Substitutions in an antibody Fv against C. elegans vitellogenin-1

A lysine on a strand, holding its positive charge near leucine and tyrosine side chains, is the most distinctive residue of this site on vitellogenin-1 (vit-1), a yolk protein precursor from Caenorhabditis elegans.

Target sequence: SVCKVQKNQIRTFDDVLYNTPLTTCYSLIAKDCSEEPTFAVLSKKTEKNSEEMIIKVIRGEQEIVAQLQNEEIRVKVDGKKILSEDYSAHQIERLGESDIVIELPEGEVRFDGYTIKTQLPSYSRKNQLCGLCGNNDDESTNEFYTSDNTETKDIEEFHRSYLLKNEECE

Starting Fv: VH: EVQLVQSGAEVKKPGSSVKVSCKASGGTFRNYAISWVRQAPGQGLEWMGVIIPIFGTANYAQKFQGRVTITADESTSTAYMELSSLRSEDTAVYYCARGKYRGSYFDYWGQGTLVTVSS VL: NFMLTQPHSVSESPGKTVTISCTRSSGSIASYYVQWYQQRPGSAPTTVIYEDNQRPSGVPDRFSGSIDSSSNSASLTISGLKTEDEADYYCQSYDSSTHWVVFGGGTKLTVL

The two are predicted to dock like this:
């Protein structure tokens, strides 16, 4: 299953396409919401009116942040800048000049500054996924589950429930 | 159209090694998982291991740990499986199979490579 | 480490319905997706059901998959049997700890 985020749109794991007004605040894209979470993928815009994004991947105790800067992907692991020759030690691979793959415990994330593709293996379907990419339950419906597991058809309510708003973003 | 084309049949002596190739065409190679699955004559399917070429790291079934090596060459879009210390019970058809991710279902299969181990 | 047990063979007449079972020996069948593969003699396997009950493009809707948690099993059901359905069928699932792929022993379907 693949979830794609680009151009202010999300195509979920369940192949539901909708517009998303991502902001300069992080939003939860996809997360293992089981009793023992193994990963989370978050994203925000670099600027209010930009299609360019910053991605944050939480993988166990590790925090990986990546963004496109000067046509080159820049990566920080736990706040420390990582050069491309060190990526493999952190299960990150450079695919080309401006895109990377970050390995997840049960899948991977591909990112190029403008498009996020989160790919999960079929065997993890029974895990409790949550976030803007949906729950990967193989139902293509207009029904979404908020962060408190409430069903809604209101896309803005759905998005707002996964928004990590604070004083430094809008 | 994705295709997986494997190398031809081989006859090997016990104690030797075999290396089977699997060339992918018609799609992106480097970020898909390539698994190897074998089938002894008259028997079922047996998973041997997997590689995602961009990571270069392979995972192996416990039964084959220490005897199998799975590698990938991105420049030729080809995965390889090498099985060492061959025995007669290693006589089988060896398949490569592609999945979108490590642990996904297999959406394309190679045609199979018969490896015969006989004295 | 677990086993997926299938009947060794099943047979049924053209136009009828057959069900092939796949029973998991330990752990829950419902915890991981089940796939089904068809293998005709002399050919590589092909996928007929993925992720419990999904059909790839080109697989007729007379093929269906299901999960029964009470018997800890998966089933492949083929209705309106045709002679071209005569093949070996394998179920497949996963180990929780290693991403280890496990195949069932296979079922030979004969269409009489």
């Amino acid at each position: 299953s693949v979830c794609k985020v680009q151009k202010n749109q999300i195509r979920t794991f369940d192949d539901v396409l909708y517009n998303t007004p991502l902001t300069t605040c992080y939003s939860l894209i996809a997360k293992d919401c089981s009793e023992e979470p193994t990963f989370a993928v978050l994203s925000k815009k670099t600027e209010k009116n930009s299609e360019e994004m910053i991605i944050k991947v939480i993988r166990g105790e590790q925090e990986i942040v990546a963004q496109l800067q000067n046509e080159e992907i820049r990566v920080k692991v736990d706040g420390k800048k990582i050069l491309s020759e060190d990526y493999s030690a952190h299960q990150i691979e450079r695919l080309g000049e401006s895109d990377i793959v970050i390995e997840l415990p049960e899948g991977e994330v591909r990112f190029d500054g403008y498009t996020i593709k989160t790919q999960l293996p079929s065997y993890s379907r029974k895990n409790q996924l949550c976030g803007l990419c949906g729950n990967n339950d193989d139902e293509s419906t207009n029904e979404f589950y908020t962060s408190d597991n409430t069903e809604t058809k209101d896309i803005e309510e759905f998005h707002r429930s996964y928004l990590l708003k604070n004083e430094e973003c809008e | 159209e994705v295709q997986l084309v494997q190398s031809g049949a081989e006859v090997k002596k016990p104690g030797s090694s075999v290396k089977v190739s699997c060339k992918a065409s018609g799609g992106t190679f480097r970020n898909y998982a390539i698994s190897w699955v074998r089938q002894a004559p008259g028997q079922g399917l047996e998973w041997m291991g997997v590689i995602i070429p961009i990571f270069g790291t392979a995972n192996y079934a416990q039964k084959f740990q220490g005897r199998v090596t799975i590698t990938a060459d991105e420049s030729t879009s080809t995965a390889y499986m090498e099985l060492s210390s061959l025995r007669s019970e290693d006589t089988a058809v060896y398949y490569c199979a592609r999945g979108k991710y490590r642990g996904s279902y297999f959406d394309y299969w190679g045609q199979g490579t018969l490896v015969t181990v006989s004295s | 480490n677990f086993m997926l047990t299938q009947p060794h063979s099943v047979s049924e007449s053209p136009g009828k319905t057959v069900t092939i079972s796949c029973t998991r020996s330990s752990g829950s069948i419902a915890s991981y997706y089940v796939q089904w593969y068809q293998q005709r003699p002399g050919s590589a396997p092909t996928t007929v059901i993925y992720e419990d009950n999904q059909r790839p493009s080109g697989v007729p809707d007379r093929f269906s998959g299901s999960i029964d948690s009470s018997s800890n099993s998966a089933s492949l059901t083929i209705s309106g049997l045709k002679t071209e359905d005569e093949a070996d069928y394998y179920c497949q699932s996963y180990d929780s700890s290693t991403h280890w792929v496990v195949f069932g022993g296979g079922t030979k379907l004969t269409v009489l």

HC and LC mark the binder's heavy and light chains, each numbered sequentially rather than by an antibody scheme. All structures and binding effects here are computed, not measured.

The first variant combines HC R30S and A33G, trimming two side chains in CDR-H1. The starting Fv cannot be placed reliably on the target, so neither old residue has assignable contacts. With this pair, the binder is expected to bind just as poorly. Its placement stays uncertain, and the start remains the running best.

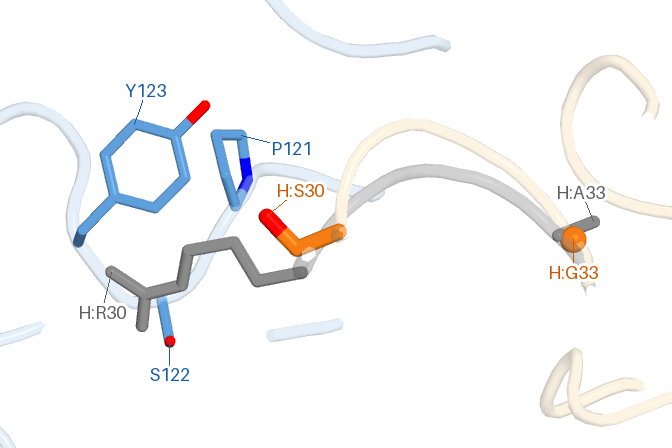
HC R30S and A33G near target Pro121, Ser122 and Tyr123, with the old binder overlaid on the new pose, old side chains gray, new ones orange and target residues blue. Here and below, any dashes link polar atoms that lie close in one sampled model; the description keeps to bonds found in a majority of the models.

Next, HC R30S comes with I54M, which swaps a branched CDR-H2 side chain for a flexible one. Against the running best, these substitutions are predicted to leave an equally poor binder. No dependable pose emerges, and neither is kept.

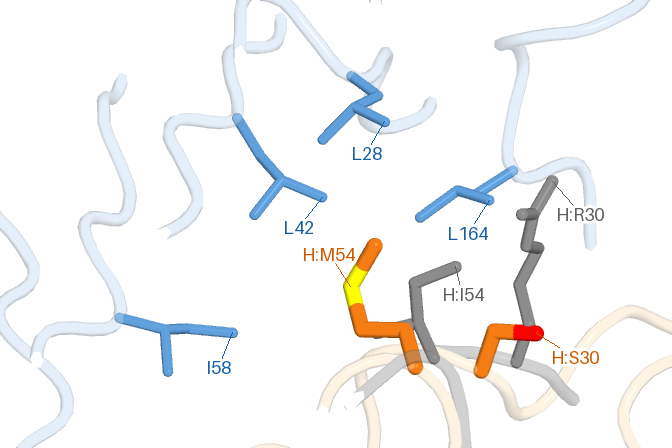
HC I54M and R30S, overlaid near target Leu28, Leu42, Ile58 and Leu164.

Another variant pairs HC R30S with F55W, enlarging an aromatic side chain in CDR-H2. Carrying these, the binder is predicted to attach as weakly as before. There are still no trustworthy contacts to interpret, so the start stays.

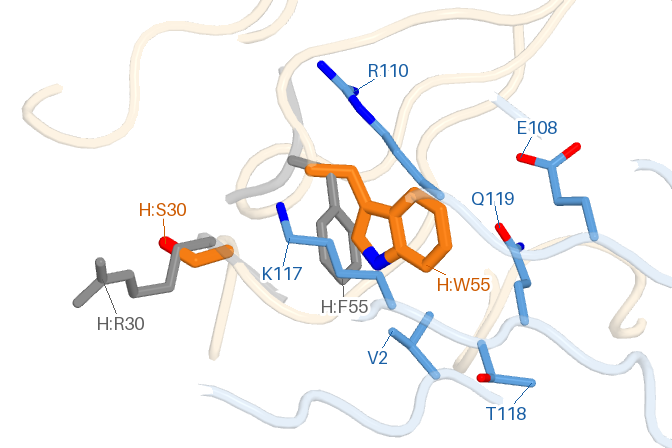
HC F55W and R30S, overlaid near target Glu108, Arg110 and Lys117.

HC N31D puts a negative charge in CDR-H1, while V50A shortens a CDR-H2 side chain. This variant is predicted to show far stronger binding than the running best, and it takes over. The Fv now has a defined pose, in which HC Asp31 forms a salt bridge with target Lys56 and rests against Leu164. HC Ala50 makes no lasting target contact. Charge pairing is the obvious inference, but the smaller residue at HC 50 could also help the loops settle.

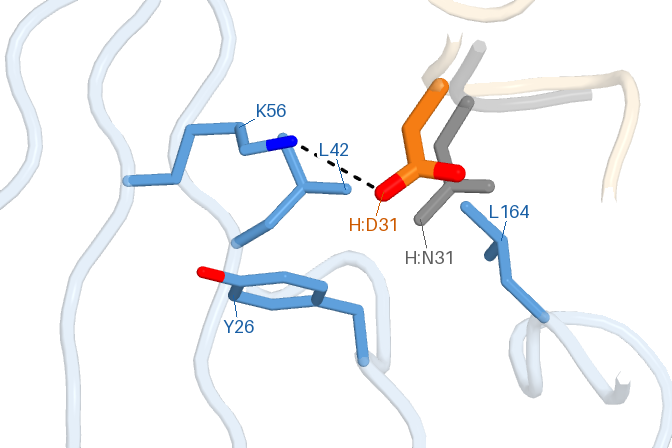
HC N31D, overlaid near target Tyr26, Leu42, Lys56 and Leu164.

On that background come HC R30S, D31S and A50V. HC Arg30 and Asp31 both touch target Leu164, the aspartate also pairs with Lys56, and HC Ala50 stays off the target. Given these substitutions, the model would expect greatly diminished binding, and they are dropped. The defined pose disappears, plausibly because serine cannot replace the charge, though the restored valine may contribute.

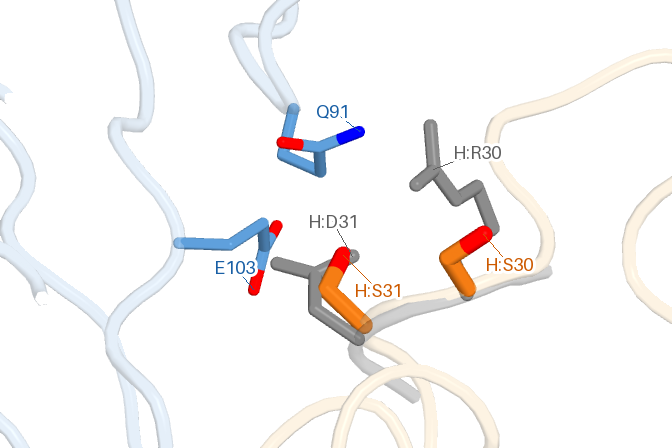
HC D31S and R30S, overlaid near target Gln91 and Glu103.

HC R30S, D31Y and A50V change the same positions, now putting an aromatic ring where the aspartate meets target Lys56. When these are applied, modelled contact with the target should weaken sharply, so the running best stands. The pose is again unreliable. Tyrosine offers bulk and a hydroxyl, which apparently cannot stand in for a carboxylate in this combination.

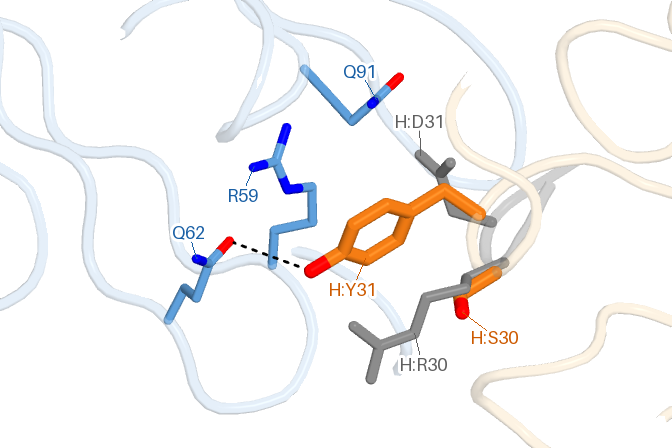
HC D31Y and R30S, overlaid near target Arg59, Gln62 and Gln91.

HC R30D, D31N and A50V move the acid from the position facing target Lys56 to its neighbour beside Leu164. With these, the binder is expected to bind far less tightly, and none is kept. No reliable pose survives. A nearby negative charge seems insufficient, although the return of HC Val50 again clouds the comparison.

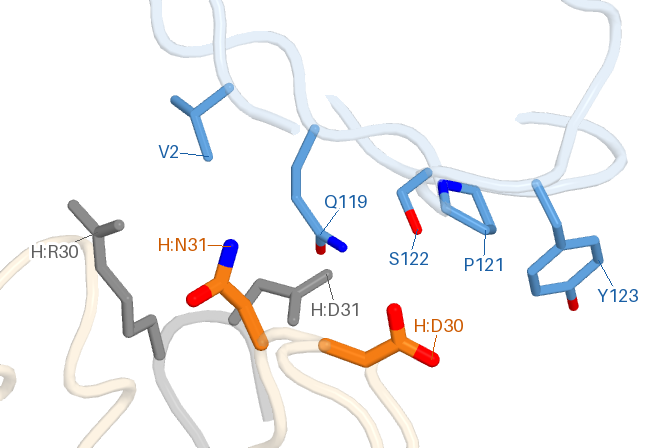
HC D31N and R30D, overlaid near target Gln119, Pro121 and Tyr123.

HC R30M alone removes the charge from a long side chain lying against target Leu164. Against the running best, it is predicted to leave a slightly poorer binder and is set aside. Methionine still touches Leu164, and nearby binder residues gain contacts with target Asn166 and Glu167. However, the HC Asp31 salt bridge goes, as do HC Thr28's hydrogen bond to target Asn166 and HC Tyr101's contact with Asp78. The small cost probably reflects this rearrangement.

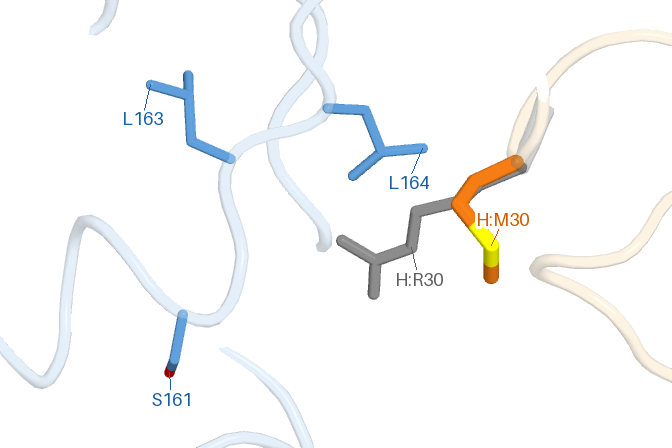
HC R30M beside target Ser161, Leu163 and Leu164.

The next variant carries HC T28P, R30S and A58P. HC Thr28 hydrogen bonds to target Asn166, HC Arg30 touches Leu164, and HC Ala58 has no regular partner. Carrying all three, the binder is predicted to attach more firmly, and it becomes the running best. HC Pro28 lies against target Asn166 and Glu168, HC Ser30 keeps Leu164, and HC Pro58 stays off the target. The HC Gly27 backbone now bonds to target Glu167, HC Asp31 reaches Tyr26 and HC Ile52 meets Ile58, while HC Tyr101 leaves Asp78. Proline restricts the backbone and may hold a loop in a suitable shape, but no single substitution can be credited.

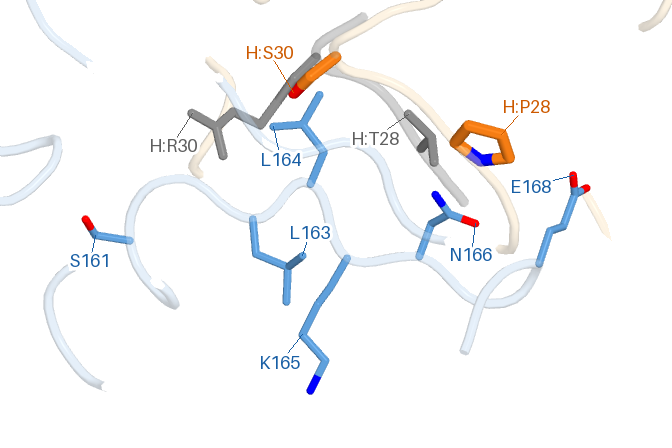
HC T28P and R30S beside target Leu164, Asn166 and Glu168.

HC T57Q lengthens a residue that grazes target Pro37, and HC Y101D replaces a CDR-H3 ring lying across target Glu63, Val65, Lys76 and Gly79. This variant is expected to show binding on par with the running best, which stays. HC Gln57 settles against Pro37, while HC Asp101 keeps only Glu63 and Gly79 and brings like charges together. New hydrogen bonds join HC Asn59 to target Glu61 and CDR-L1 to Lys80, though LC His99 loses its bond to Asp78. Gains and losses may cancel.

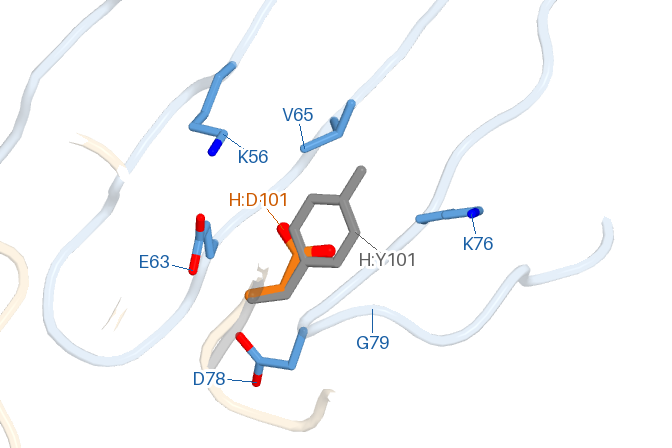
HC Y101D among target Glu63, Val65, Lys76 and Gly79.

HC G26K, P28Q and F55I arrive with LC H99R. HC Gly26 skims target Glu167 and Glu168, and HC Pro28 touches Asn166 and Glu168. HC Phe55 covers target Pro37, Thr38, Phe39, Ile58 and Gly60, while LC His99 bonds to Glu61 and Asp78. Given these four, the model would expect essentially unaltered binding, and none carries forward. HC Lys26 finds no partner, HC Gln28 shifts to target Leu164 and Lys165, and HC Ile55 covers a smaller patch of Phe39, Ala40 and Ile58. LC Arg99 adds a salt bridge to target Glu61, perhaps offsetting contacts lost by HC Gly27 and Asp31.

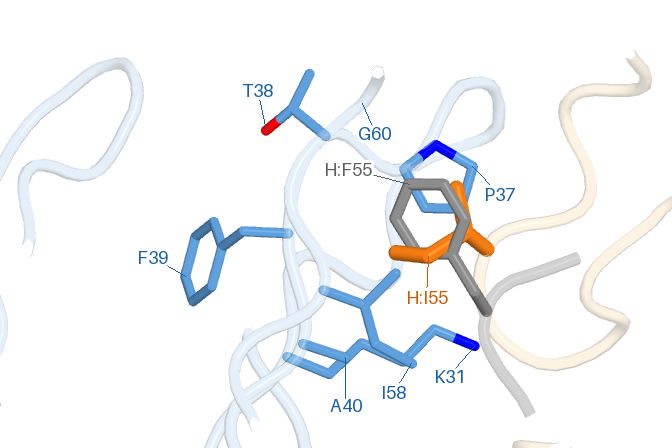
HC F55I among target Pro37, Phe39, Ala40 and Ile58.

HC G99S and Y105A are combined with LC Y32N, Y33W and W100Y. LC Tyr32 bonds to the backbone of target Asp78, both LC tyrosines lean on Lys80, and the other three residues lack stable target contacts. When these are applied, modelled contact should strengthen slightly, making this the running best. LC Trp33 keeps Lys80 and bonds to the target's Gly79 backbone, whereas LC Asn32 only brushes Lys80 and LC His99 loses Asp78. An indole offers both a broad face and a hydrogen bond donor, but the gain could come from any of the five.

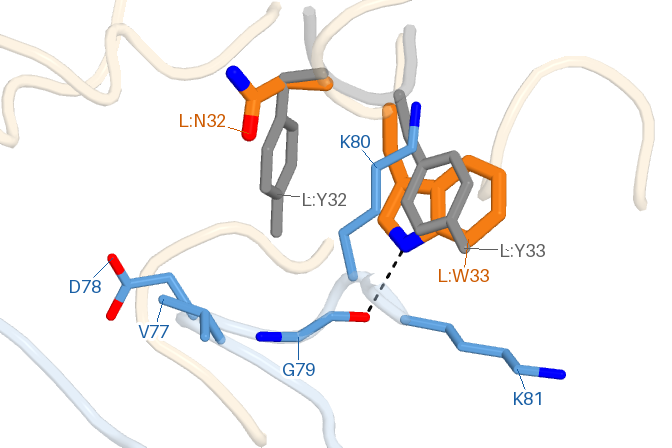
LC Y33W and Y32N beside target Asp78, Gly79 and Lys80.

HC N59H alters a residue just within reach of target Glu61, and LC W33Y restores tyrosine beside Gly79 and Lys80. With this pair, the binder is expected to bind about as tightly, so the running best holds. LC Tyr33 keeps Lys80 but lacks the Gly79 bond. Meanwhile, target Glu61 gains a hydrogen bond from HC His59 and a salt bridge from HC Arg102. Either these compensate or the tryptophan matters little.

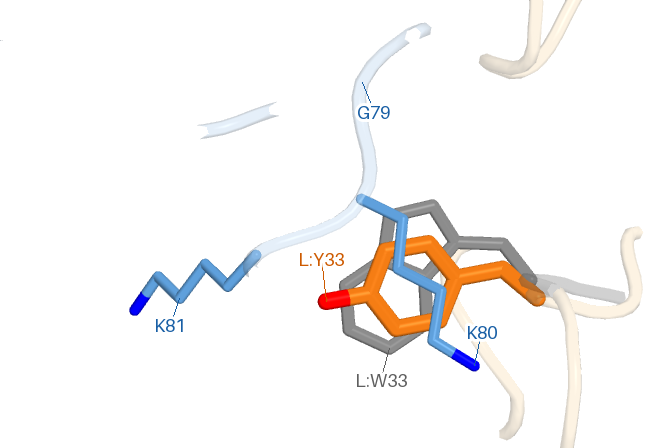
LC W33Y beside target Gly79, Lys80 and Lys81.

LC Y100I replaces a CDR-L3 ring that has no persistent target contact. Against the running best, it is predicted to leave an essentially unchanged binder and is not kept. Isoleucine also stays clear of the target, which probably explains the tolerance. Nearby, LC His99 gains contact with target Gln62 and LC Tyr94 loses its bond to Asp78.

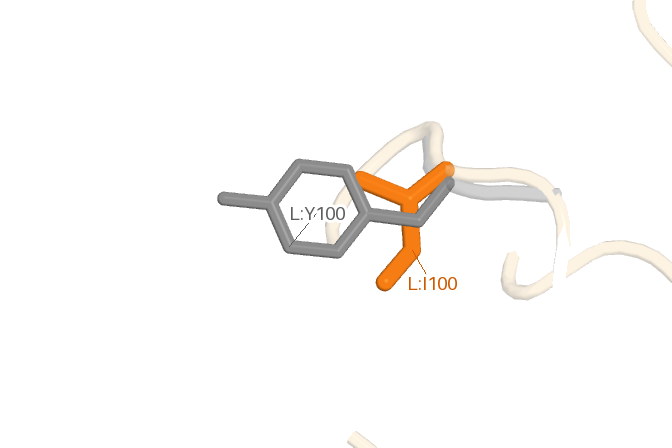
LC Y100I, with no target residue close enough to draw.

The best design overall carries HC T28P, R30S, N31D, V50A, A58P, G99S and Y105A, plus LC Y32N, Y33W and W100Y. It has a confidently modelled interface and is predicted to bind far better than the start.

Final Fv: VH: EVQLVQSGAEVKKPGSSVKVSCKASGGPFSDYAISWVRQAPGQGLEWMGAIIPIFGTPNYAQKFQGRVTITADESTSTAYMELSSLRSEDTAVYYCARSKYRGSAFDYWGQGTLVTVSS VL: NFMLTQPHSVSESPGKTVTISCTRSSGSIASNWVQWYQQRPGSAPTTVIYEDNQRPSGVPDRFSGSIDSSSNSASLTISGLKTEDEADYYCQSYDSSTHYVVFGGGTKLTVL

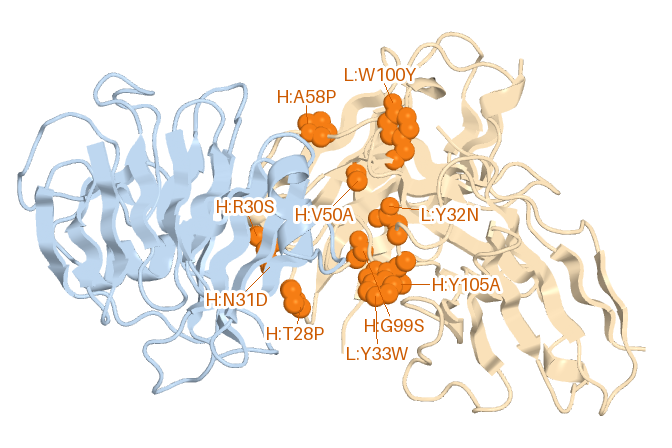
The final complex, with the target pale blue, the binder pale orange and side chains that differ from the start as orange spheres.

For this target, the predictions most clearly favor aspartate at HC 31, facing target Lys56, together with a small alanine at HC 50, although their contributions are never separated. They also favor HC Pro28, Ser30 and Pro58 as a set, the first two following the target loop from Leu164 to Glu168. Hydrophobic HC Ile52, Ile54 and Phe55 cover the strand patch of target Leu28, Phe39, Leu42 and Ile58. HC Arg102 and LC His99 supply hydrogen bonds around target Glu61, while aromatic rings at HC 101, LC 33 and LC 94 meet the loop from Asp78 to Lys80.

The predictions disfavor giving up the HC Asp31 and Ala50 pair, even with an acid next door, and mildly disfavor methionine at HC 30. They are indifferent to isoleucine replacing tyrosine at LC 100, and show no net gain where extra bonds to target Glu61 come with contacts lost elsewhere.